How does a small protein grip a surface where greasy side chains sit among charges and exposed backbone? The hydrophobic groups need cover, while any polar group that loses its water needs a new partner. That was the problem posed by a patch of strands and loops on a MOSC domain-containing protein.

The target had this sequence: MSRIESILIRPRQGEAVQILESCDLVAGFGISGDHHYRSNCLNKDQVTLIESEALVAAERDYSISLSHEESGRNLLTSGVYLNHLVGKVFQIGEAKLLGIELCEPCGTLERSTKKGVIKALIHRGGLRAEIIKSGLIQTGDPVNIEPTA

The starting minibinder had this one: HKKLVPLVKVKVPKKIFDGKSDEAEPVEVEPAGPEFKKLVERVEVAARNGEFAVLYTDKNGKRKIENIDKDNAEVVEEEGDYYYAILYKEVEQ

Backbone model:
Amino acid sequence: MSRIESILIRPRQGEAVQILESCDLVAGFGISGDHHYRSNCLNKDQVTLIESEALVAAERDYSISLSHEESGRNLLTSGVYLNHLVGKVFQIGEAKLLGIELCEPCGTLERSTKKGVIKALIHRGGLRAEIIKSGLIQTGDPVNIEPTA
Amino acid sequence: HKKLVPLVKVKVPKKIFDGKSDEAEPVEVEPAGPEFKKLVERVEVAARNGEFAVLYTDKNGKRKIENIDKDNAEVVEEEGDYYYAILYKEVEQ
């Protein structure tokens, strides 16, 4: 039972995130209203996802408390192994996405949050995805892996 | 059993319309005649690789996205490196 638990955007770099009930995913651009949204947005920059399970594990195993907001990822998920979606097409709401690569924790994330975040999230920092079919998504939508077309 | 309904007219780069470029661009929405389905607010069209996303706010304030493939678009005029095209929505009958 997979689902989208929370949707975040950052309208401008360096500004506070906004929590959304729903958002528009636009192929080739990203998430409408997010600061990465632009023409010819690189496929790996369009959408980022992180498992709620990864955040729980970071606190459990490393004593690192990191919220979805602090993670900087757009979509918080539950009940799906995001690392398995690299190279896979999956559907959320009306949108289809292609998993591009792992979203590994970086020095910028650690500097903006707390020491130890890289170690706590290595190989579980989430997924970078490309939008291949534009569509509306909302909190509560399942994450469904689709057969190769 | 499927019908095409004209939705919006756009001015789009030929290379994007023809699927000869992976570039994703916002495209200019042209004035619609009385035969077009009226989109209510904040109409935007994004084009990529022969595909179009028509984003708008309906009368109830809800955001909507219509995905239109170039196979459901009709080029009606050319100007330089641009096509003027009518995008059609498929509807069930």
């Amino acid at each position: 039972m997979s689902r989208i638990e929370s949707i975040l955007i950052r309208p401008r770099q360096g500004e506070a995130v906004q929590i959304l009930e729903s958002c528009d995913l636009v192929a080739g651009f990203g998430i409408s209203g997010d600061h990465h949204y632009r023409s010819n947005c690189l496929n790996k920059d369009q959408v980022t996802l992180i498992e709620s399970e990864a955040l729980v594990a970071a606190e459990r195993d490393y004593s690192i408390s990191l919220s979805h907001e602090e993670s900087g990822r757009n979509l918080l998920t539950s009940g799906v192994y995001l690392n398995h979606l690299v190279g896979k097409v999956f559907q959320i709401g009306e949108a289809k996405l292609l998993g591009i690569e792992l979203c590994e924790p970086c020095g910028t994330l650690e500097r903006s949050t707390k020491k130890g975040v890289i170690k706590a999230l290595i190989h579980r920092g989430g997924l970078r995805a490309e939008i291949i079919k534009s569509g509306l998504i909302q909190t509560g939508d399942p994450v469904n892996i689709e057969p190769t077309a | 059993h499927k019908k095409l309904v004209p939705l919006v007219k756009v001015k789009v780069p030929k290379k994007i319309f023809d699927g000869k470029s992976d570039e994703a661009e916002p495209v200019e929405v042209e004035p619609a005649g009385p035969e077009f389905k009226k989109l209510v607010e904040r109409v935007e069209v994004a084009a990529r690789n022969g595909e179009f996303a028509v984003l708008y706010t309906d009368k109830n304030g809800k955001r909507k996205i219509e995905n239109i493939d170039k196979d459901n678009a009709e080029v009606v005029e050319e100007e330089g490196d641009y096509y003027y095209a009518i995008l059609y929505k498929e509807v069930e009958q």

Every structure here, and every gain, loss or lack of change, was estimated by computation rather than measured.

In the starting model, a binder loop lay along the target's loops. Binder Glu23 touched target Asn40, binder Ala24 covered target Gly28 and Phe29 and hydrogen-bonded through its backbone to Asn40, and binder Pro26 rested on Phe29. From the binder's strands, Ala46 also met target Phe29, Leu55 covered target Asp24 and Val26, Ile65 lay against target Asp24 and Gly135, and Asn67 hydrogen-bonded to the backbone of target Ser134. Binder Arg48 and Arg63 formed salt bridges with target Glu130 and Asp24, respectively. Each variant was made from, and compared with, the best binder so far, which I'll call the working design.

We begin in the binder's loop with Glu23Asn, which was predicted to be neutral. Both glutamate and the shorter, uncharged asparagine rested against target Asn40, suggesting that this contact did not need a negative charge. The working design stayed as it was.

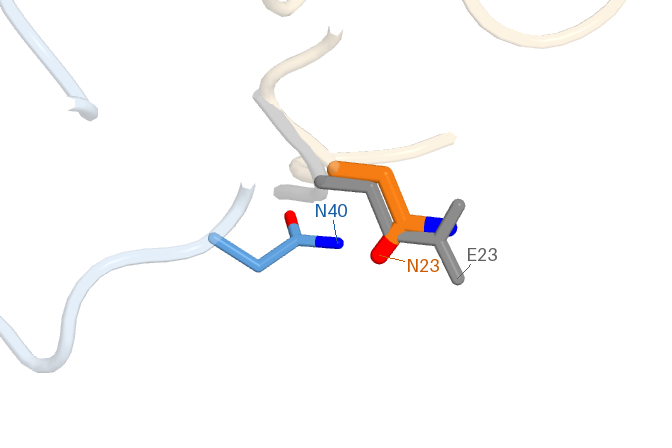
Glu23Asn beside target Asn40, with the old side chain in gray, the new one in orange and the target in blue. Only one of the repeated predictions is pictured each time, with dashes for its possible hydrogen bonds; a bond that most other predictions lack is treated as absent in the text.

Leu55Tyr, on the binder's fourth strand, was predicted to be strongly deleterious. Leucine had fitted against target Asp24 and Val26, whereas the tyrosine variant could not be placed on the target with confidence. A long, rigid ring may have needed more room than this spot offered.

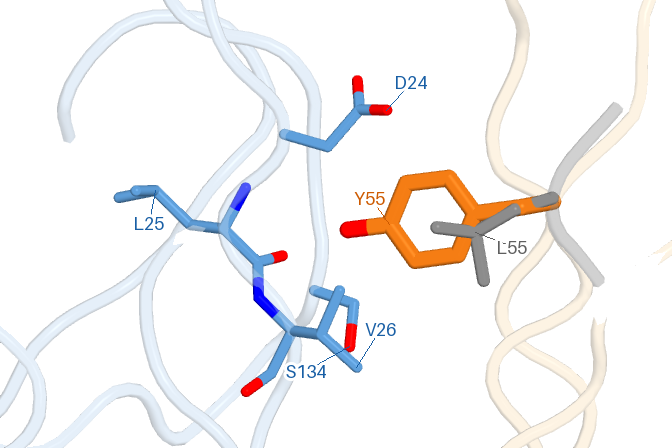
Leu55Tyr, laid onto the earlier design's pose, with target Asp24, Leu25, Val26 and Ser134.

For Asn67Gln, on the fifth strand, the predicted effect was negative. Asparagine had touched target Ser134 and hydrogen-bonded to its backbone. Glutamine carries the same amide one carbon farther out, perhaps too far for this space, although there was no reliable model of the complex in which to check.

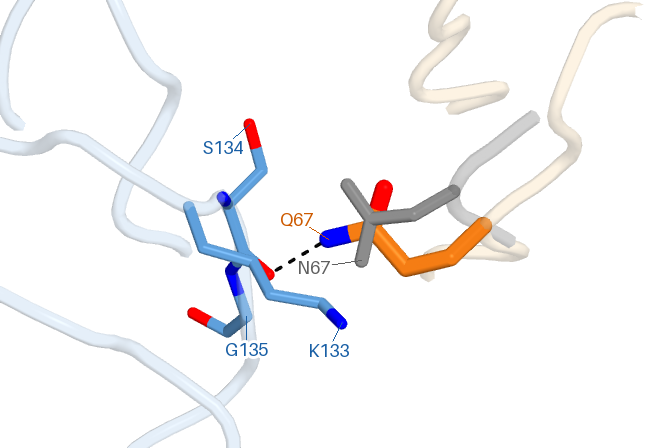
Asn67Gln with target Lys133, Ser134 and Gly135.

On the same strand, Ile65His was predicted to diminish binding. Isoleucine had lain against target Asp24 and Gly135, and with histidine the binder's placement became uncertain. A flat, polar ring was plausibly a poor substitute for a branched hydrocarbon.

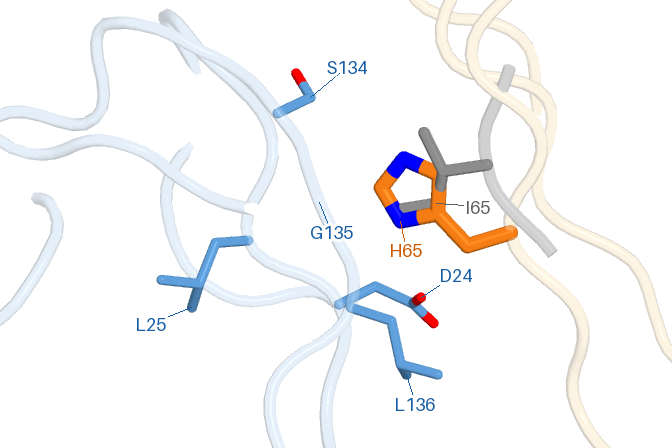
Ile65His among target Asp24, Leu25, Ser134, Gly135 and Leu136.

Back in the loop, Ala24Val was predicted to be harmful. Alanine had nestled against target Gly28 and Phe29 while its backbone bonded to target Asn40. The variant gave no trustworthy arrangement, but valine branches right beside the backbone and may have held the loop too far away for those bonds.

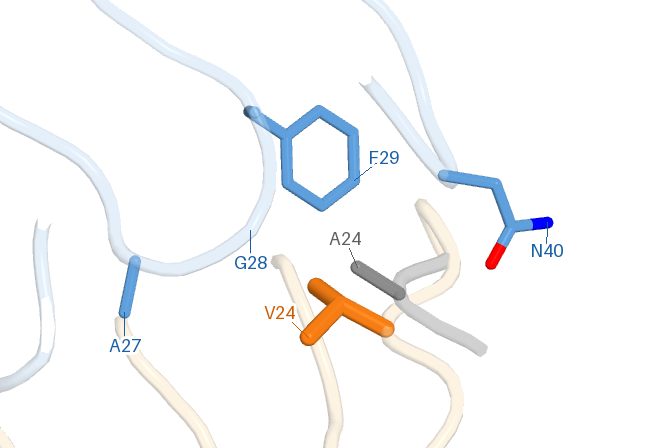
Ala24Val with target Ala27, Gly28, Phe29 and Asn40.

Ile65Lys had a strongly negative predicted effect. You might expect lysine to pair with target Asp24, which isoleucine had touched along with Gly135, yet no convincing complex emerged. Stripping water from a charge is costly, and a nearby acid repays that cost only if the geometry suits. The starting sequence was still the working design.

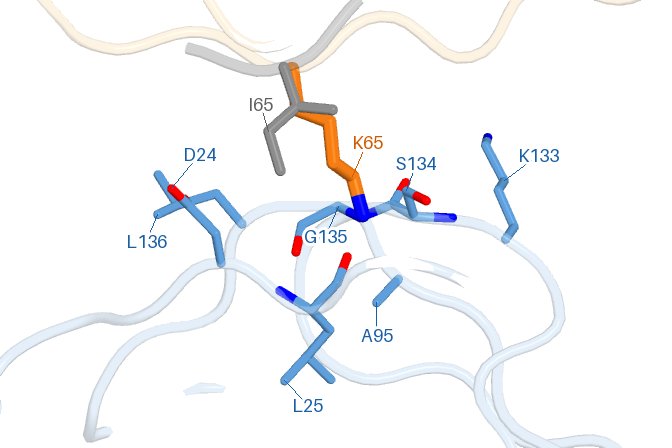
Ile65Lys, laid onto the earlier design's pose, with target residues including Asp24, Ser134 and Gly135.

Pro26Ala, in the binder's loop, was predicted to boost binding. Proline had rested on target Phe29 and alanine only grazed it, so the contacts did not explain the gain. Possibly, removing the proline ring let the loop settle more comfortably. This edit entered the working design.

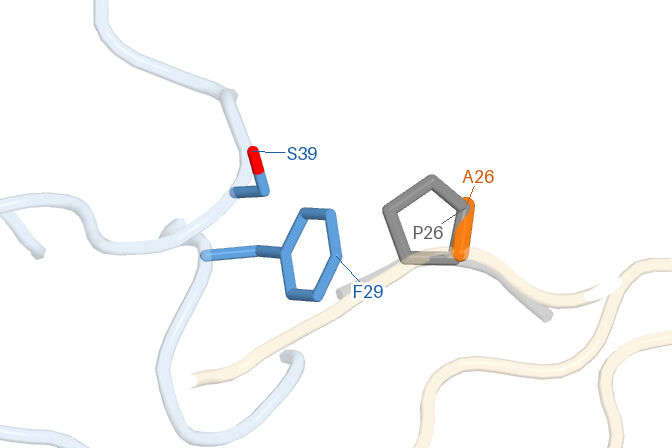
Pro26Ala beside target Phe29 and Ser39.

Ala53Phe, on the fourth strand, was predicted to diminish binding sharply. Alanine had just brushed target Ser134, and the phenylalanine variant had no well-defined position on the target. A light contact need not mean an empty pocket, and the ring probably had nowhere to go. Alanine stayed.

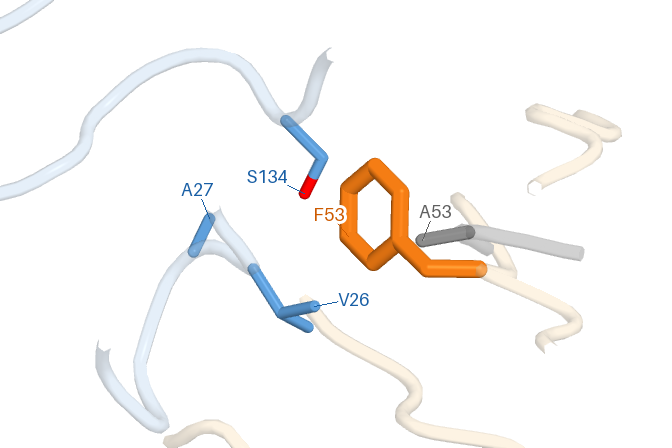
Ala53Phe with target Val26, Ala27 and Ser134.

Glu23Thr and Ile65Tyr came together, and the pair was predicted to be very harmful. In the working design, binder Glu23 touched target Asn40, and binder Ile65 touched target Asp24, Ser134 and Gly135. Neither replacement could be located reliably. Tyrosine is the natural suspect, given histidine and lysine at that position, but neither edit was tried alone and neither was kept.

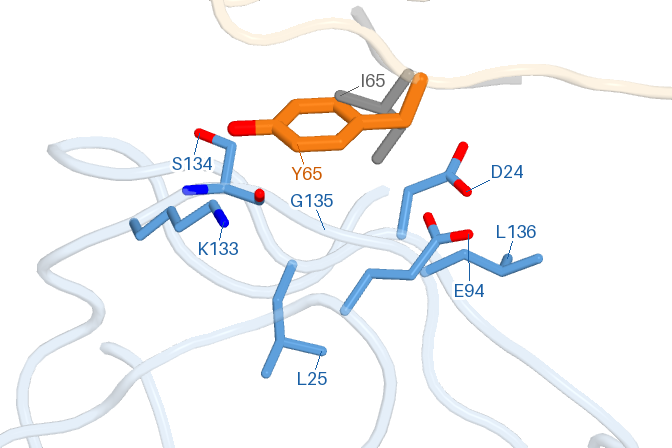
Ile65Tyr, laid onto the earlier design's pose, with target residues including Asp24, Ser134 and Gly135.

Asn67Val was predicted to boost binding greatly. Valine gave up the hydrogen bond to the backbone of target Ser134 but still sat against that residue. Meanwhile, binder Glu51 gained hydrogen bonds to both the backbone and the side chain of Ser134, and came against target Lys133. There were losses too: binder Arg63 lost its salt bridge to target Asp24, and binder Ile65 no longer touched target Ser134 or Gly135.

Why might that trade pay? Valine is compact and well suited to a strand, so it may have allowed a fit that the longer glutamine could not, with Glu51 taking over the hydrogen bonding. Asn67Val joined Pro26Ala in the working design.

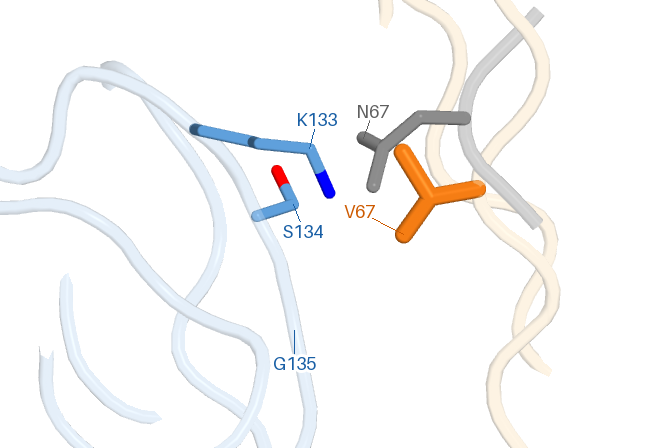
Asn67Val with target Lys133, Ser134 and Gly135.

Tried again on this new background, Ile65Lys was predicted to be severely deleterious and was set aside. Isoleucine now touched only target Asp24, yet lysine once more left the binding arrangement unresolved. Evidently a residue with little direct contact can still be hard to replace.

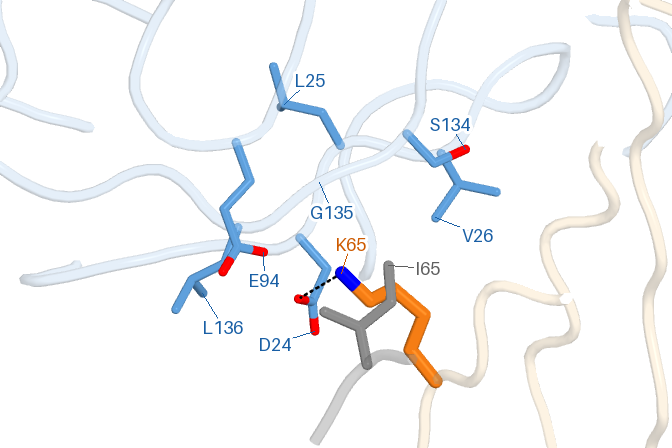
Ile65Lys with target residues including Asp24, Val26, Glu94 and Gly135.

For Glu23Asp with Ala46Val, the predicted effect was strongly negative. In the binder's loop, glutamate had been skimming target Asn40, and aspartate made no lasting contact. On the third strand, valine kept alanine's contact with target Phe29 and added target Val26. Binder Glu44 gained a hydrogen bond to target Tyr37, and binder Glu51 exchanged its packing against target Lys133 for a salt bridge.

However, the backbone of binder Ala24 lost its hydrogen bonds to target Asn40. That loss may have outweighed all the additions, though we cannot say which edit caused it. Both were dropped.

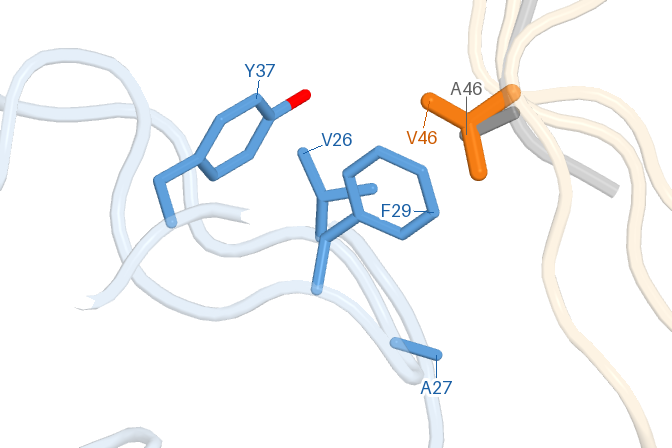
Ala46Val among target Val26, Ala27, Phe29 and Tyr37.

Ala24Met was predicted to be very harmful, and the working design did not change. Where alanine had fitted closely against target Gly28, Phe29 and Asn40, methionine yielded no dependable complex. As with valine at this position, excess bulk seemed the likeliest reason.

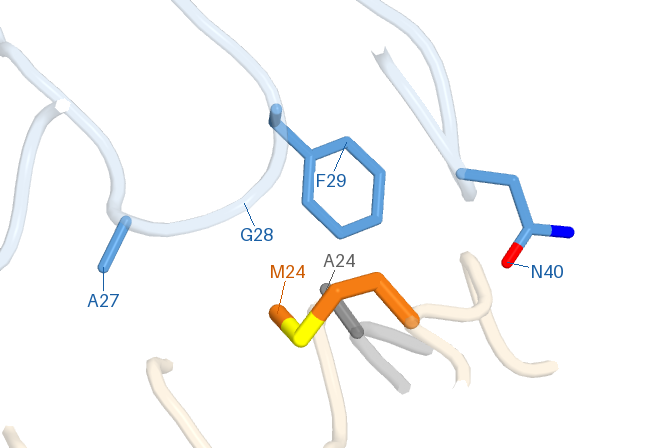
Ala24Met with target Ala27, Gly28, Phe29 and Asn40.

Ala24Ser together with Arg42Lys was predicted to be beneficial. Serine kept the packing against target Gly28 and Phe29 and the hydrogen bond from its own backbone to target Asn40. The backbone-to-backbone bond with Asn40 disappeared, but the new hydroxyl bonded to the backbones of Gly28 and Asn40. Binder Glu51 also settled against target Ser134.

At binder position 42, on the third strand, neither arginine nor lysine made a persistent contact with the target. The contacts therefore pointed toward serine, small enough to fit and able to satisfy exposed backbone, but no variant isolated it. Both edits were carried forward.

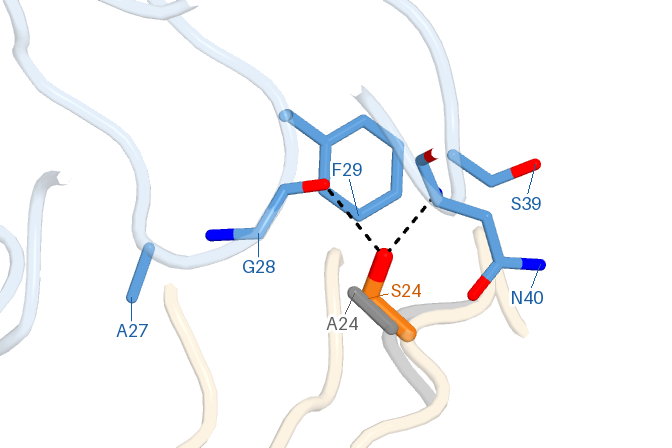
Ala24Ser with target Ala27, Gly28, Phe29, Ser39 and Asn40.

Ala26Ser with Arg48Glu was predicted to diminish binding greatly. Binder Ala26 had by now come to rest on target Phe29, whereas serine only brushed Phe29 and Ser39. On the binder's third strand, glutamate kept arginine's contact with target Ala27 but lost the salt bridge to target Glu130. Putting one acid near another was a likely cost, although the looser contact at Phe29 may have contributed. Neither edit was retained.

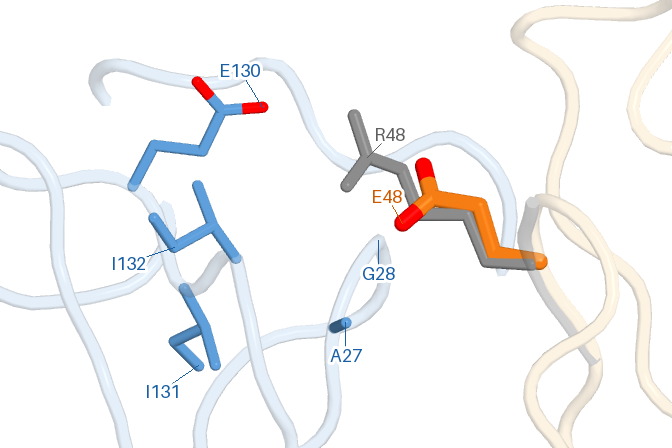
Arg48Glu with target Ala27, Gly28, Glu130, Ile131 and Ile132.

The best design overall thus carried Ala24Ser, Pro26Ala, Arg42Lys and Asn67Val. It was predicted to bind far better than the start, and its interface was modelled with confidence.

Its sequence was: HKKLVPLVKVKVPKKIFDGKSDESEAVEVEPAGPEFKKLVEKVEVAARNGEFAVLYTDKNGKRKIEVIDKDNAEVVEEEGDYYYAILYKEVEQ

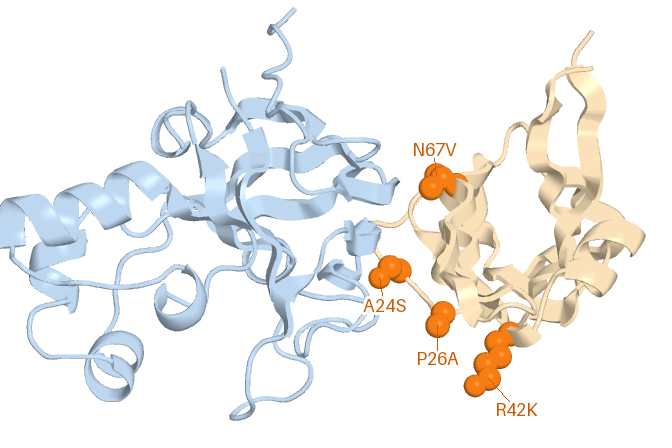
The whole final complex, with the target in pale blue, the binder in pale orange and the side chains that differ from the start as orange spheres.

So what did this target want from a binder? Along target Gly28, Phe29 and Asn40, the predictions favored small side chains: serine or alanine at binder position 24, with its backbone bonded to Asn40, and alanine at position 26. Binder Ala46 completed the cover of Phe29, and binder Arg48 supplied a positive partner for target Glu130, though both were changed only in paired edits. Across target Asp24, Val26 and Ser134, the predictions favored aliphatic side chains of moderate size, namely binder Leu55, Ile65 and Val67, with binder Glu51 providing the hydrogen bonds to Ser134.

They argued against bulk at binder position 24, aromatic rings at 53 and 55, a polar ring or positive charge at 65, a longer amide at 67 and, less certainly, an acid at 48. On the whole, they favored a close-lying binder with compact side chains and polar groups placed where the target offered a partner.